# Reading an antibody interface on the RAN1 HMA domain

The target is an HMA domain of RAN1, a copper-transporting ATPase from Arabidopsis thaliana. The site spans helices and neighboring loops, mixing hydrophobic side chains with aspartates.

Target sequence: LVGQFTIGGMTCAACVNSVEGILRDLPGVKRAVVALSTSLGEVEYDPNVINKDDIVNAIEDAGFEGS

The binder is an antibody Fv, its heavy chain (HC) and light chain (LC) each numbered sequentially.

Starting sequences: VH: EVQLVESGGGLVQPGGSLRLSCAASGFSFGLYAMNWVRQAPGKGLEWVGEINNEYYGGTTHYAESVKGRFTISRDDSKNSLYLQMNSLKTEDTAVYYCARLPSIVYPGRYQSKFKMPWGQGTTVTVSS VL: DIVMTQTPLSLSVTPGQPASISCKSSQSLLNSDGDNLLNWVLQKPGQSPQRLIYEASNRASGVPDRFSGSGSGTDFTLKISRVEAEDVGVYYCMQNLGPPTFGQGTKLEIK

The predicted pose of the binder on its target:
Amino acid sequence: LVGQFTIGGMTCAACVNSVEGILRDLPGVKRAVVALSTSLGEVEYDPNVINKDDIVNAIEDAGFEGS
Amino acid sequence: EVQLVESGGGLVQPGGSLRLSCAASGFSFGLYAMNWVRQAPGKGLEWVGEINNEYYGGTTHYAESVKGRFTISRDDSKNSLYLQMNSLKTEDTAVYYCARLPSIVYPGRYQSKFKMPWGQGTTVTVSS
Amino acid sequence: DIVMTQTPLSLSVTPGQPASISCKSSQSLLNSDGDNLLNWVLQKPGQSPQRLIYEASNRASGVPDRFSGSGSGTDFTLKISRVEAEDVGVYYCMQNLGPPTFGQGTKLEIK
């Protein structure tokens, strides 16, 4: 599946890299791309391993706002 | 909010056994490797071992000082981490912490960016 | 095991003065992406440990900017630009390139 997520609290390229790294390290995530200008993340994931709530929780665990 | 709560500590004689539990809440427990860390009275922190998540094989790793005597397990349906301690020695006396540390098996370049919560600890005393 | 060596083991500082703690690892902590997998952790009296610095130089959320980390490879430094009373405790470096190991700890006291 491919899902889109709104990611609040990103202010610079280092924040984007951090969020992308966090998402890519989640089990079941095949790829993740985050754009600072739109505050959006696009995540390709295996729904048998991980769901959207897990992804949102990981974003929030990292100190950002996820939806 | 993220919480880790250890339980099961107590007084035990050398050679005895004890099982510690850690109840987790406030995060998707099944996605993360979990760790036990201990601190002997007046001493520094010592890593005890880890258990990875099921998606990366649920593999365990242990410090040499406890290998063969301690077993880490997890129950993701209960958000719980366990430490079975057998053949206890007086040098196992410590406060035992449950912690979410970065995974050893999958040291991702960004896994360090996750929060690193620790519990408050449970005390194990091994004494005659 | 990667051995972590801290110096000094004890530090007594006048409030408002800087403090510096060194950590040396027995092998490089650089991973294949060029990240230094070195953390600084503070254990305040009567509390469980909490992380100050990750990847050698990044402050964890909520950590005051008077804390800074530097170094690469095998040599790392934690600096506190102006020590405050709430900074008292034991500071540990911890690597996570392999199975985690901790330095011996540096006890910071206010004199």
């Amino acid at each position: 599946l491919v899902g889109q997520f709104t990611i609040g609290g990103m202010t610079c390229a280092a924040c984007v890299n951090s969020v992308e790294g966090i998402l890519r390290d989640l089990p079941g995530v095949k790829r993740a791309v985050v754009a600072l200008s739109t505050s959006l993340g696009e995540v390709e994931y295996d729904p048998n391993v991980i769901n959207k709530d897990d992804i949102v929780n990981a974003i929030e665990d990292a100190g950002f706002e996820g939806s | 909010e993220v919480q880790l709560v250890e339980s099961g500590g107590g007084l035990v004689q050398p050679g005895g056994s004890l099982r510690l539990s850690c109840a987790a809440s406030g995060f998707s427990f099944g996605l993360y490797a979990m760790n036990w860390v201990r601190q002997a009275p007046g001493k520094g922190l010592e890593w005890v071992g880890e258990i990875n998540n099921e998606y990366y094989g649920g593999t365990t790793h242990y410090a040499e000082s406890v290998k063969g005597r301690f077993t880490i397990s997890r129950d993701d349906s209960k958000n719980s981490l366990y430490l079975q301690m057998n053949s206890l020695k007086t040098e196992d006396t410590a406060v035992y912490y449950c912690a979410r540390l970065p995974s050893i098996v999958y040291p991702g370049r960004y896994q360090s960016k996750f929060k690193m919560p620790w519990g408050q600890g449970t005390t194990v005393t091994v004494s005659s | 095991d990667i051995v972590m060596t801290q110096t000094p083991l004890s530090l007594s500082v006048t409030p408002g003065q800087p403090a510096s703690i060194s950590c040396k690892s027995s092998q490089s902590l650089l991973n294949s992406d060029g990240d230094n997998l070195l953390n600084w952790v503070l254990q305040k009296p009567g509390q469980s440990p909490q992380r100050l610095i990750y990847e050698a130089s990044n402050r964890a959320s909520g950590v005051p900017d008077r804390f800074s980390g530097s170094g690469s490879g095998t040599d790392f430094t934690l600096k506190i630009s102006r020590v405050e009373a709430e900074d008292v405790g034991v500071y540990y470096c911890m690597q996570n390139l392999g199975p985690p190991t901790f330095g011996q700890g540096t006890k910071l006291e206010i004199k």

All structures and binding outcomes here are computed predictions, and none comes from an assay.

Initially, HC Ser28 hydrogen-bonds to target Asp54 and Asn57, and HC Arg100 forms a salt bridge with target Asp61. HC Leu31, Tyr55 and Tyr56 gather around target Pro27.

## The heavy-chain loops around target Ile22 and Pro27

Q: Is HC Tyr110Gly/Phe114Leu predicted to be a stronger binder, a weaker binder, or no different?

A: No different, so the parent sequence stays. HC Gly110 keeps the hydrogen bond to target Asp25, which comes from its backbone and needs no side chain. HC Leu114 still touches target Ile22 but gives up target Leu26, which HC Tyr32 picks up.

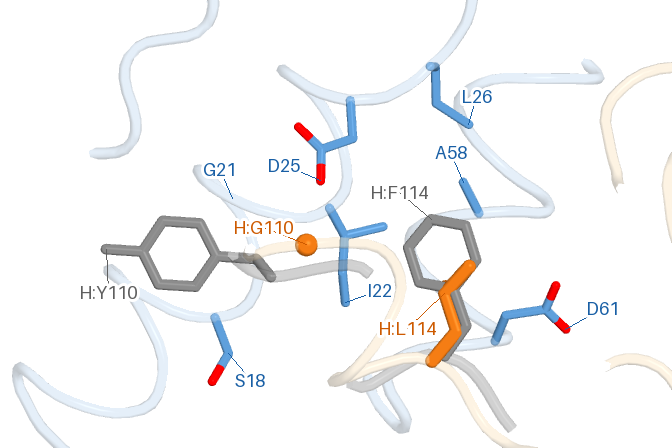
HC Tyr110Gly/Phe114Leu, with old side chains in gray, new in orange, and target residues including Ile22, Asp25 and Leu26 in blue. Throughout, dashed lines are the polar contacts of just the one model drawn; a bond that most other predictions lack is treated as absent in the text.

Q: Where does HC Gly30Arg/Phe114Leu stand relative to the parent sequence?

A: Ahead in predicted binding, and it becomes the parent sequence. HC Gly30 has no lasting contact, whereas arginine forms a salt bridge with target Asp54 and a hydrogen bond to the backbone of target Val49. Its long, positive side chain plausibly suits this acidic edge. HC Leu114 trades target Leu26 for Asp61, and the HC Arg109 backbone bonds to target Asp25. The gain belongs to the pair of mutations, since neither is tested alone.

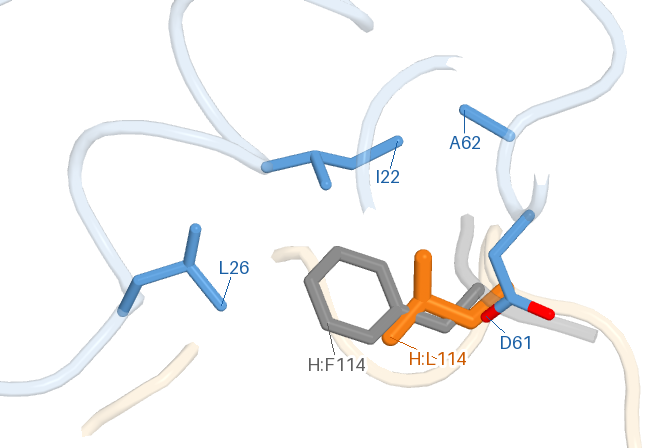
HC Phe114Leu beside target Ile22, Leu26, Asp61 and Ala62.

Q: Should HC Tyr55Leu/Tyr110Arg go into affinity maturation?

A: No; it is predicted to undermine binding. HC Leu55 keeps the tyrosine's contacts with target Pro27 and Val49. HC Tyr110 lies against target Ser18, Gly21, Ile22 and Asp25, but arginine only grazes Asp25. The backbone bonds from HC positions 109 and 110 to that aspartate both disappear, which may outweigh new contacts with target Pro27 and Arg24.

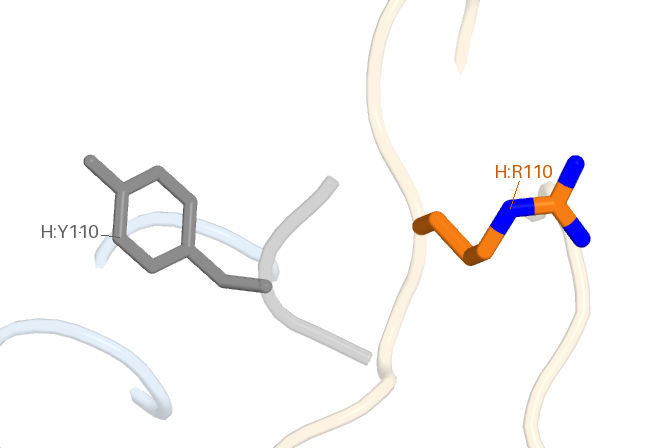
HC Tyr110Arg, with the old binder laid onto the new pose.

Q: Which bin fits HC Arg30Met/Leu31Trp: stronger, weaker, or unchanged?

A: Weaker, by prediction, so it is dropped. Uncharged HC Met30 loses the arginine's links to target Asp54 and Val49. HC Trp31 keeps the leucine's packing on target Pro27, Ile50 and Asp54, reaches Val49 and hydrogen-bonds to Asp54. These additions may not repay the lost salt bridge, though the larger ring could carry its own cost.

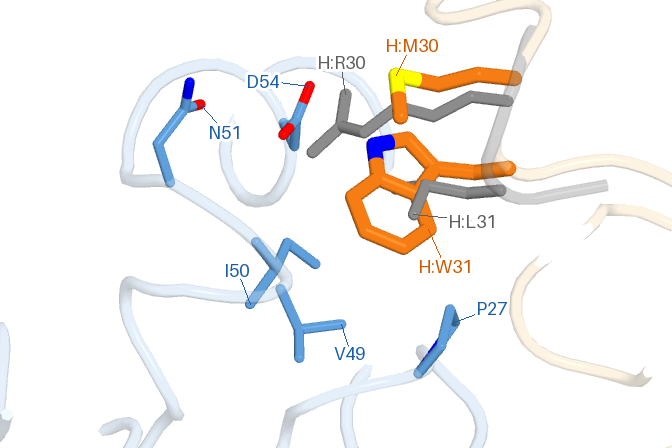
HC Arg30Met/Leu31Trp near target Pro27, Val49, Ile50 and Asp54.

## Along the target helix from Asp54 to Asp61

Q: How does HC Ser28Arg/Gly108Arg compare with the parent sequence?

A: It falls far behind in predicted binding and is discarded. In the parent sequence, HC Ser28 hydrogen-bonds to target Asp54 and Asn57, while HC Gly108 brushes target Asp25. The mutant cannot be placed reliably on the target, so its contacts are unknown. Crowding at either formerly small residue is one possibility.

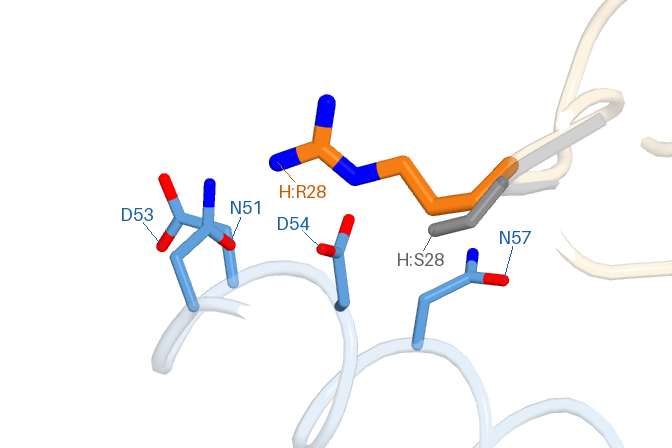
HC Ser28Arg with target Asn51, Asp53, Asp54 and Asn57.

Q: Is HC Leu114Phe/Lys115Arg worth carrying forward?

A: Optional; predicted binding seems unaffected, and the parent sequence stays. At HC position 114, both hydrophobic side chains touch target Ile22 and Asp61. HC Lys115 simply rests against that aspartate, while arginine adds a salt bridge and hydrogen bonds. The richer contacts bring no evident gain, perhaps because charged groups must shed water to pair up.

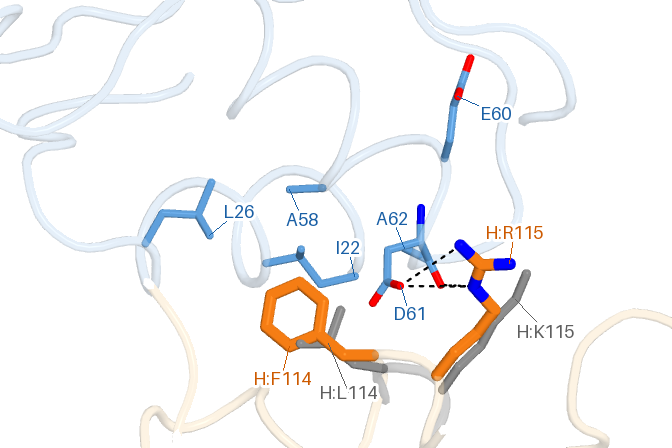
HC Leu114Phe/Lys115Arg near target Ile22, Leu26 and Asp61.

## CDR-H2 and its neighboring loops

Q: Would you class HC Tyr55Ile/Gly108His as stronger, weaker, or unchanged?

A: Weaker in the model, and it is set aside. HC Ile55 still meets target Pro27 and Val49. HC His108 packs against target Asp25, which glycine only skims, but the neighboring HC Arg109 loses its backbone bond there. Either a shifted loop or the missing aromatic ring could be responsible.

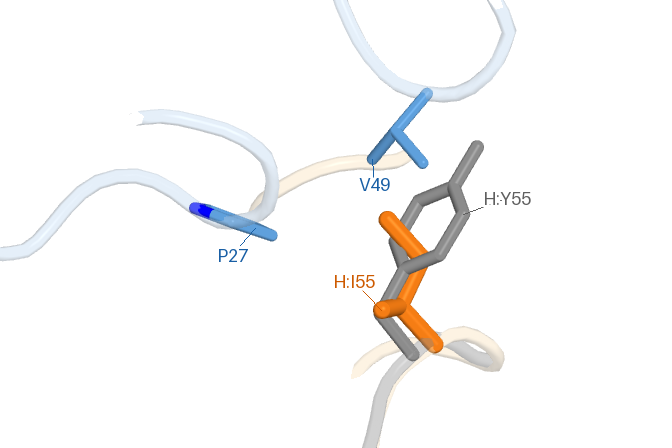
HC Tyr55Ile beside target Pro27 and Val49.

Q: Where does HC Glu54Lys/Lys113Arg land against the parent sequence?

A: Slightly ahead in predicted binding, and both mutations are kept. HC Arg113 replaces the lysine's packing on target Ser18 and Ile22 with a hydrogen bond to Ser18. HC position 54 makes no persistent contact before or after, although its charge reversal might suit an acidic site from a distance. The small gain cannot be assigned to either alone.

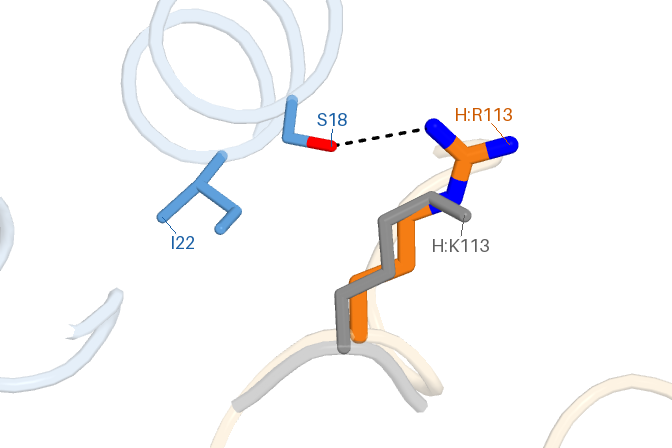
HC Lys113Arg with target Ser18 and Ile22.

Q: Does HC Arg113Val/Lys115Tyr belong in affinity maturation?

A: Optional; modelled binding is about the same, so the parent sequence stands. HC Val113 loses the bond to target Ser18, and HC Tyr115 makes only glancing contact with target Asp61. Elsewhere, HC Arg109 gains a salt bridge with target Asp25, and HC Ser112 engages target Ile22 and Asp25. The loop may be compensating through other residues.

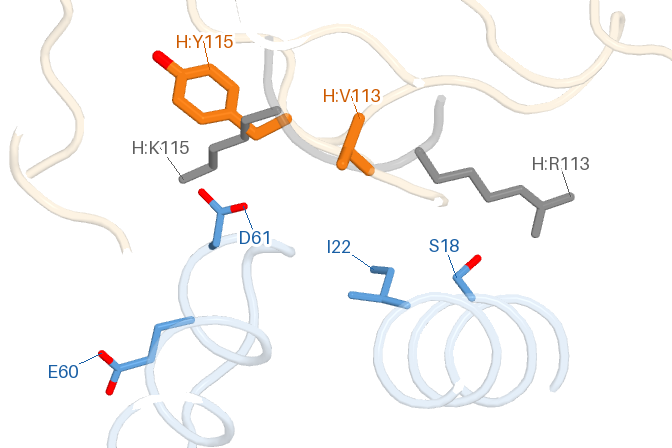
HC Arg113Val/Lys115Tyr near target Ser18, Ile22, Glu60 and Asp61.

Q: Stronger, weaker, or no change: which describes HC Ser28Tyr/Tyr55Trp?

A: Far weaker, by prediction, and it is not kept. No dependable bound arrangement emerges to show what becomes of the HC Ser28 hydrogen bonds or the HC Tyr55 packing on target Pro27 and Val49. Both mutants that enlarge HC Ser28 fare very poorly, suggesting limited room there, but each carries a second mutation.

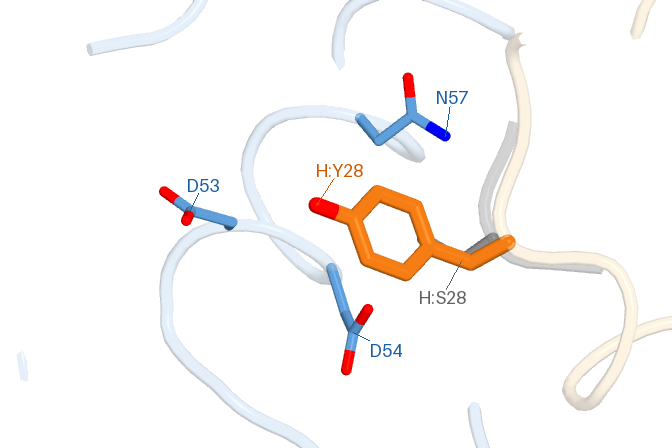
HC Ser28Tyr beside target Asp53, Asp54 and Asn57.

## CDR-H3 and the rim of the interface

Q: Where would you place HC Arg109Tyr/Tyr110Gly relative to the parent sequence?

A: Ahead in computed binding, making it the new parent sequence. HC Tyr109 loses the arginine's backbone bond and only skims target Gly21 and Asp25. HC Gly110 gives up packing on target Gly21 and Ile22 but keeps its backbone bond to Asp25. Meanwhile, HC Arg113 leaves target Ser18 to pack against target Ala62 and bond to its backbone. The pair may let the loop settle differently.

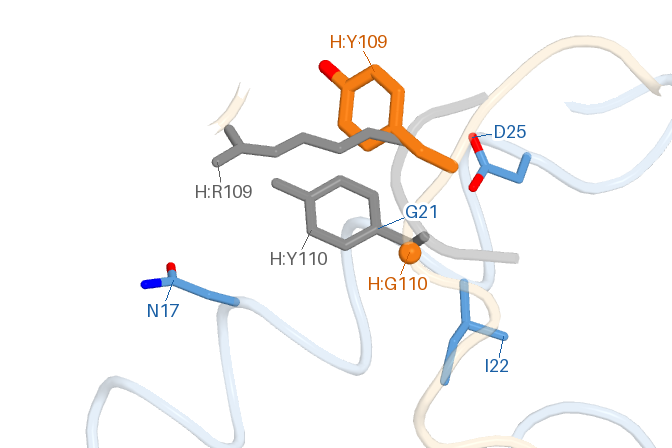
HC Arg109Tyr/Tyr110Gly with target Asn17, Gly21, Ile22 and Asp25.

Q: Should HC Tyr106Asp/LC Asn96Tyr be adopted?

A: No; it is expected to weaken binding. HC Tyr106 has no stable contact, but aspartate there puts a negative charge near target Asp25, where repulsion is plausible. LC position 96 has no lasting contact in either form, so any effect from it is probably indirect.

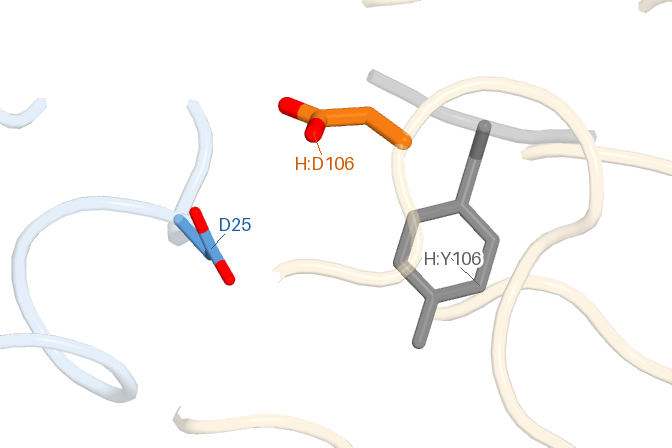
HC Tyr106Asp near target Asp25.

Q: Does HC Ile104Phe/Tyr106Asp sort as stronger, weaker, or unchanged?

A: Unchanged in predicted binding, and the parent sequence stays. Neither position steadily engages the target before or after. Here HC Asp106 shows no close approach to target Asp25, so any penalty for that charge seems to depend on context.

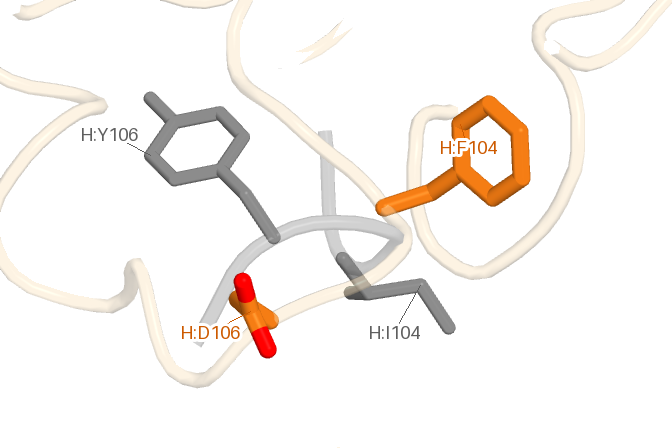
A close-up of HC Ile104Phe/Tyr106Asp.

Q: How does HC Gly57Asp/Arg113Gly stand against the parent sequence?

A: Behind in predicted binding, so it is left out. HC Arg113 bonds to the backbone of target Ala62 and lies against Ala62 and Phe64, whereas glycine scarcely reaches the target. HC position 57 has no steady contact either way, but its neighbor HC Tyr56 loses hold of target Asp25 and Pro27. Losses in either loop could matter.

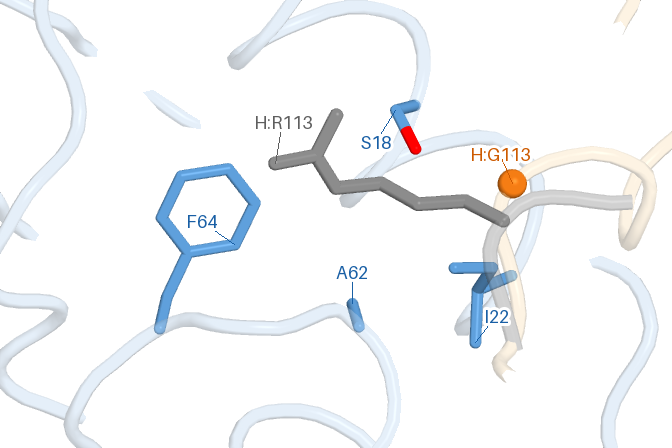
HC Arg113Gly with target Ser18, Ile22, Ala62 and Phe64.

## The whole interface

The best design carries HC Gly30Arg/Glu54Lys/Arg109Tyr/Tyr110Gly/Lys113Arg/Phe114Leu. It is predicted to bind far better than the start, with moderate confidence in the modelled interface.

Final sequences: VH: EVQLVESGGGLVQPGGSLRLSCAASGFSFRLYAMNWVRQAPGKGLEWVGEINNKYYGGTTHYAESVKGRFTISRDDSKNSLYLQMNSLKTEDTAVYYCARLPSIVYPGYGQSRLKMPWGQGTTVTVSS VL: DIVMTQTPLSLSVTPGQPASISCKSSQSLLNSDGDNLLNWVLQKPGQSPQRLIYEASNRASGVPDRFSGSGSGTDFTLKISRVEAEDVGVYYCMQNLGPPTFGQGTKLEIK

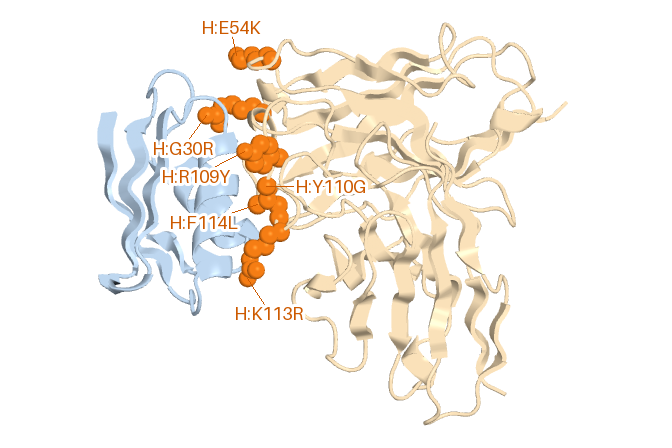
The final complex, with the target pale blue, the binder pale orange, and side chains that differ from the start as orange spheres.

The predictions favor a heavy chain that covers the target's hydrophobic residues while giving its aspartates polar partners, although paired mutations leave individual preferences as inferences. Near target Asp54, that means a small hydrogen-bonding side chain like HC Ser28 and a long positive one like HC Arg30. Around target Pro27, it means aliphatic HC Leu31 and aromatic HC Tyr55 and Tyr56.

In CDR-H3, the favored design retains the HC Arg100 salt bridge to target Asp61 and the backbone bond from HC position 110 to target Asp25, for which glycine suffices. HC position 114 accepts leucine or phenylalanine, and HC position 115 is permissive. HC Arg113 appears useful once it reaches target Ala62 and Phe64, though valine is tolerated in an earlier background.

The predictions argue against bulk at HC position 28, losing the charge at HC position 30, replacing HC Tyr55, and bringing an acidic side chain close to target Asp25.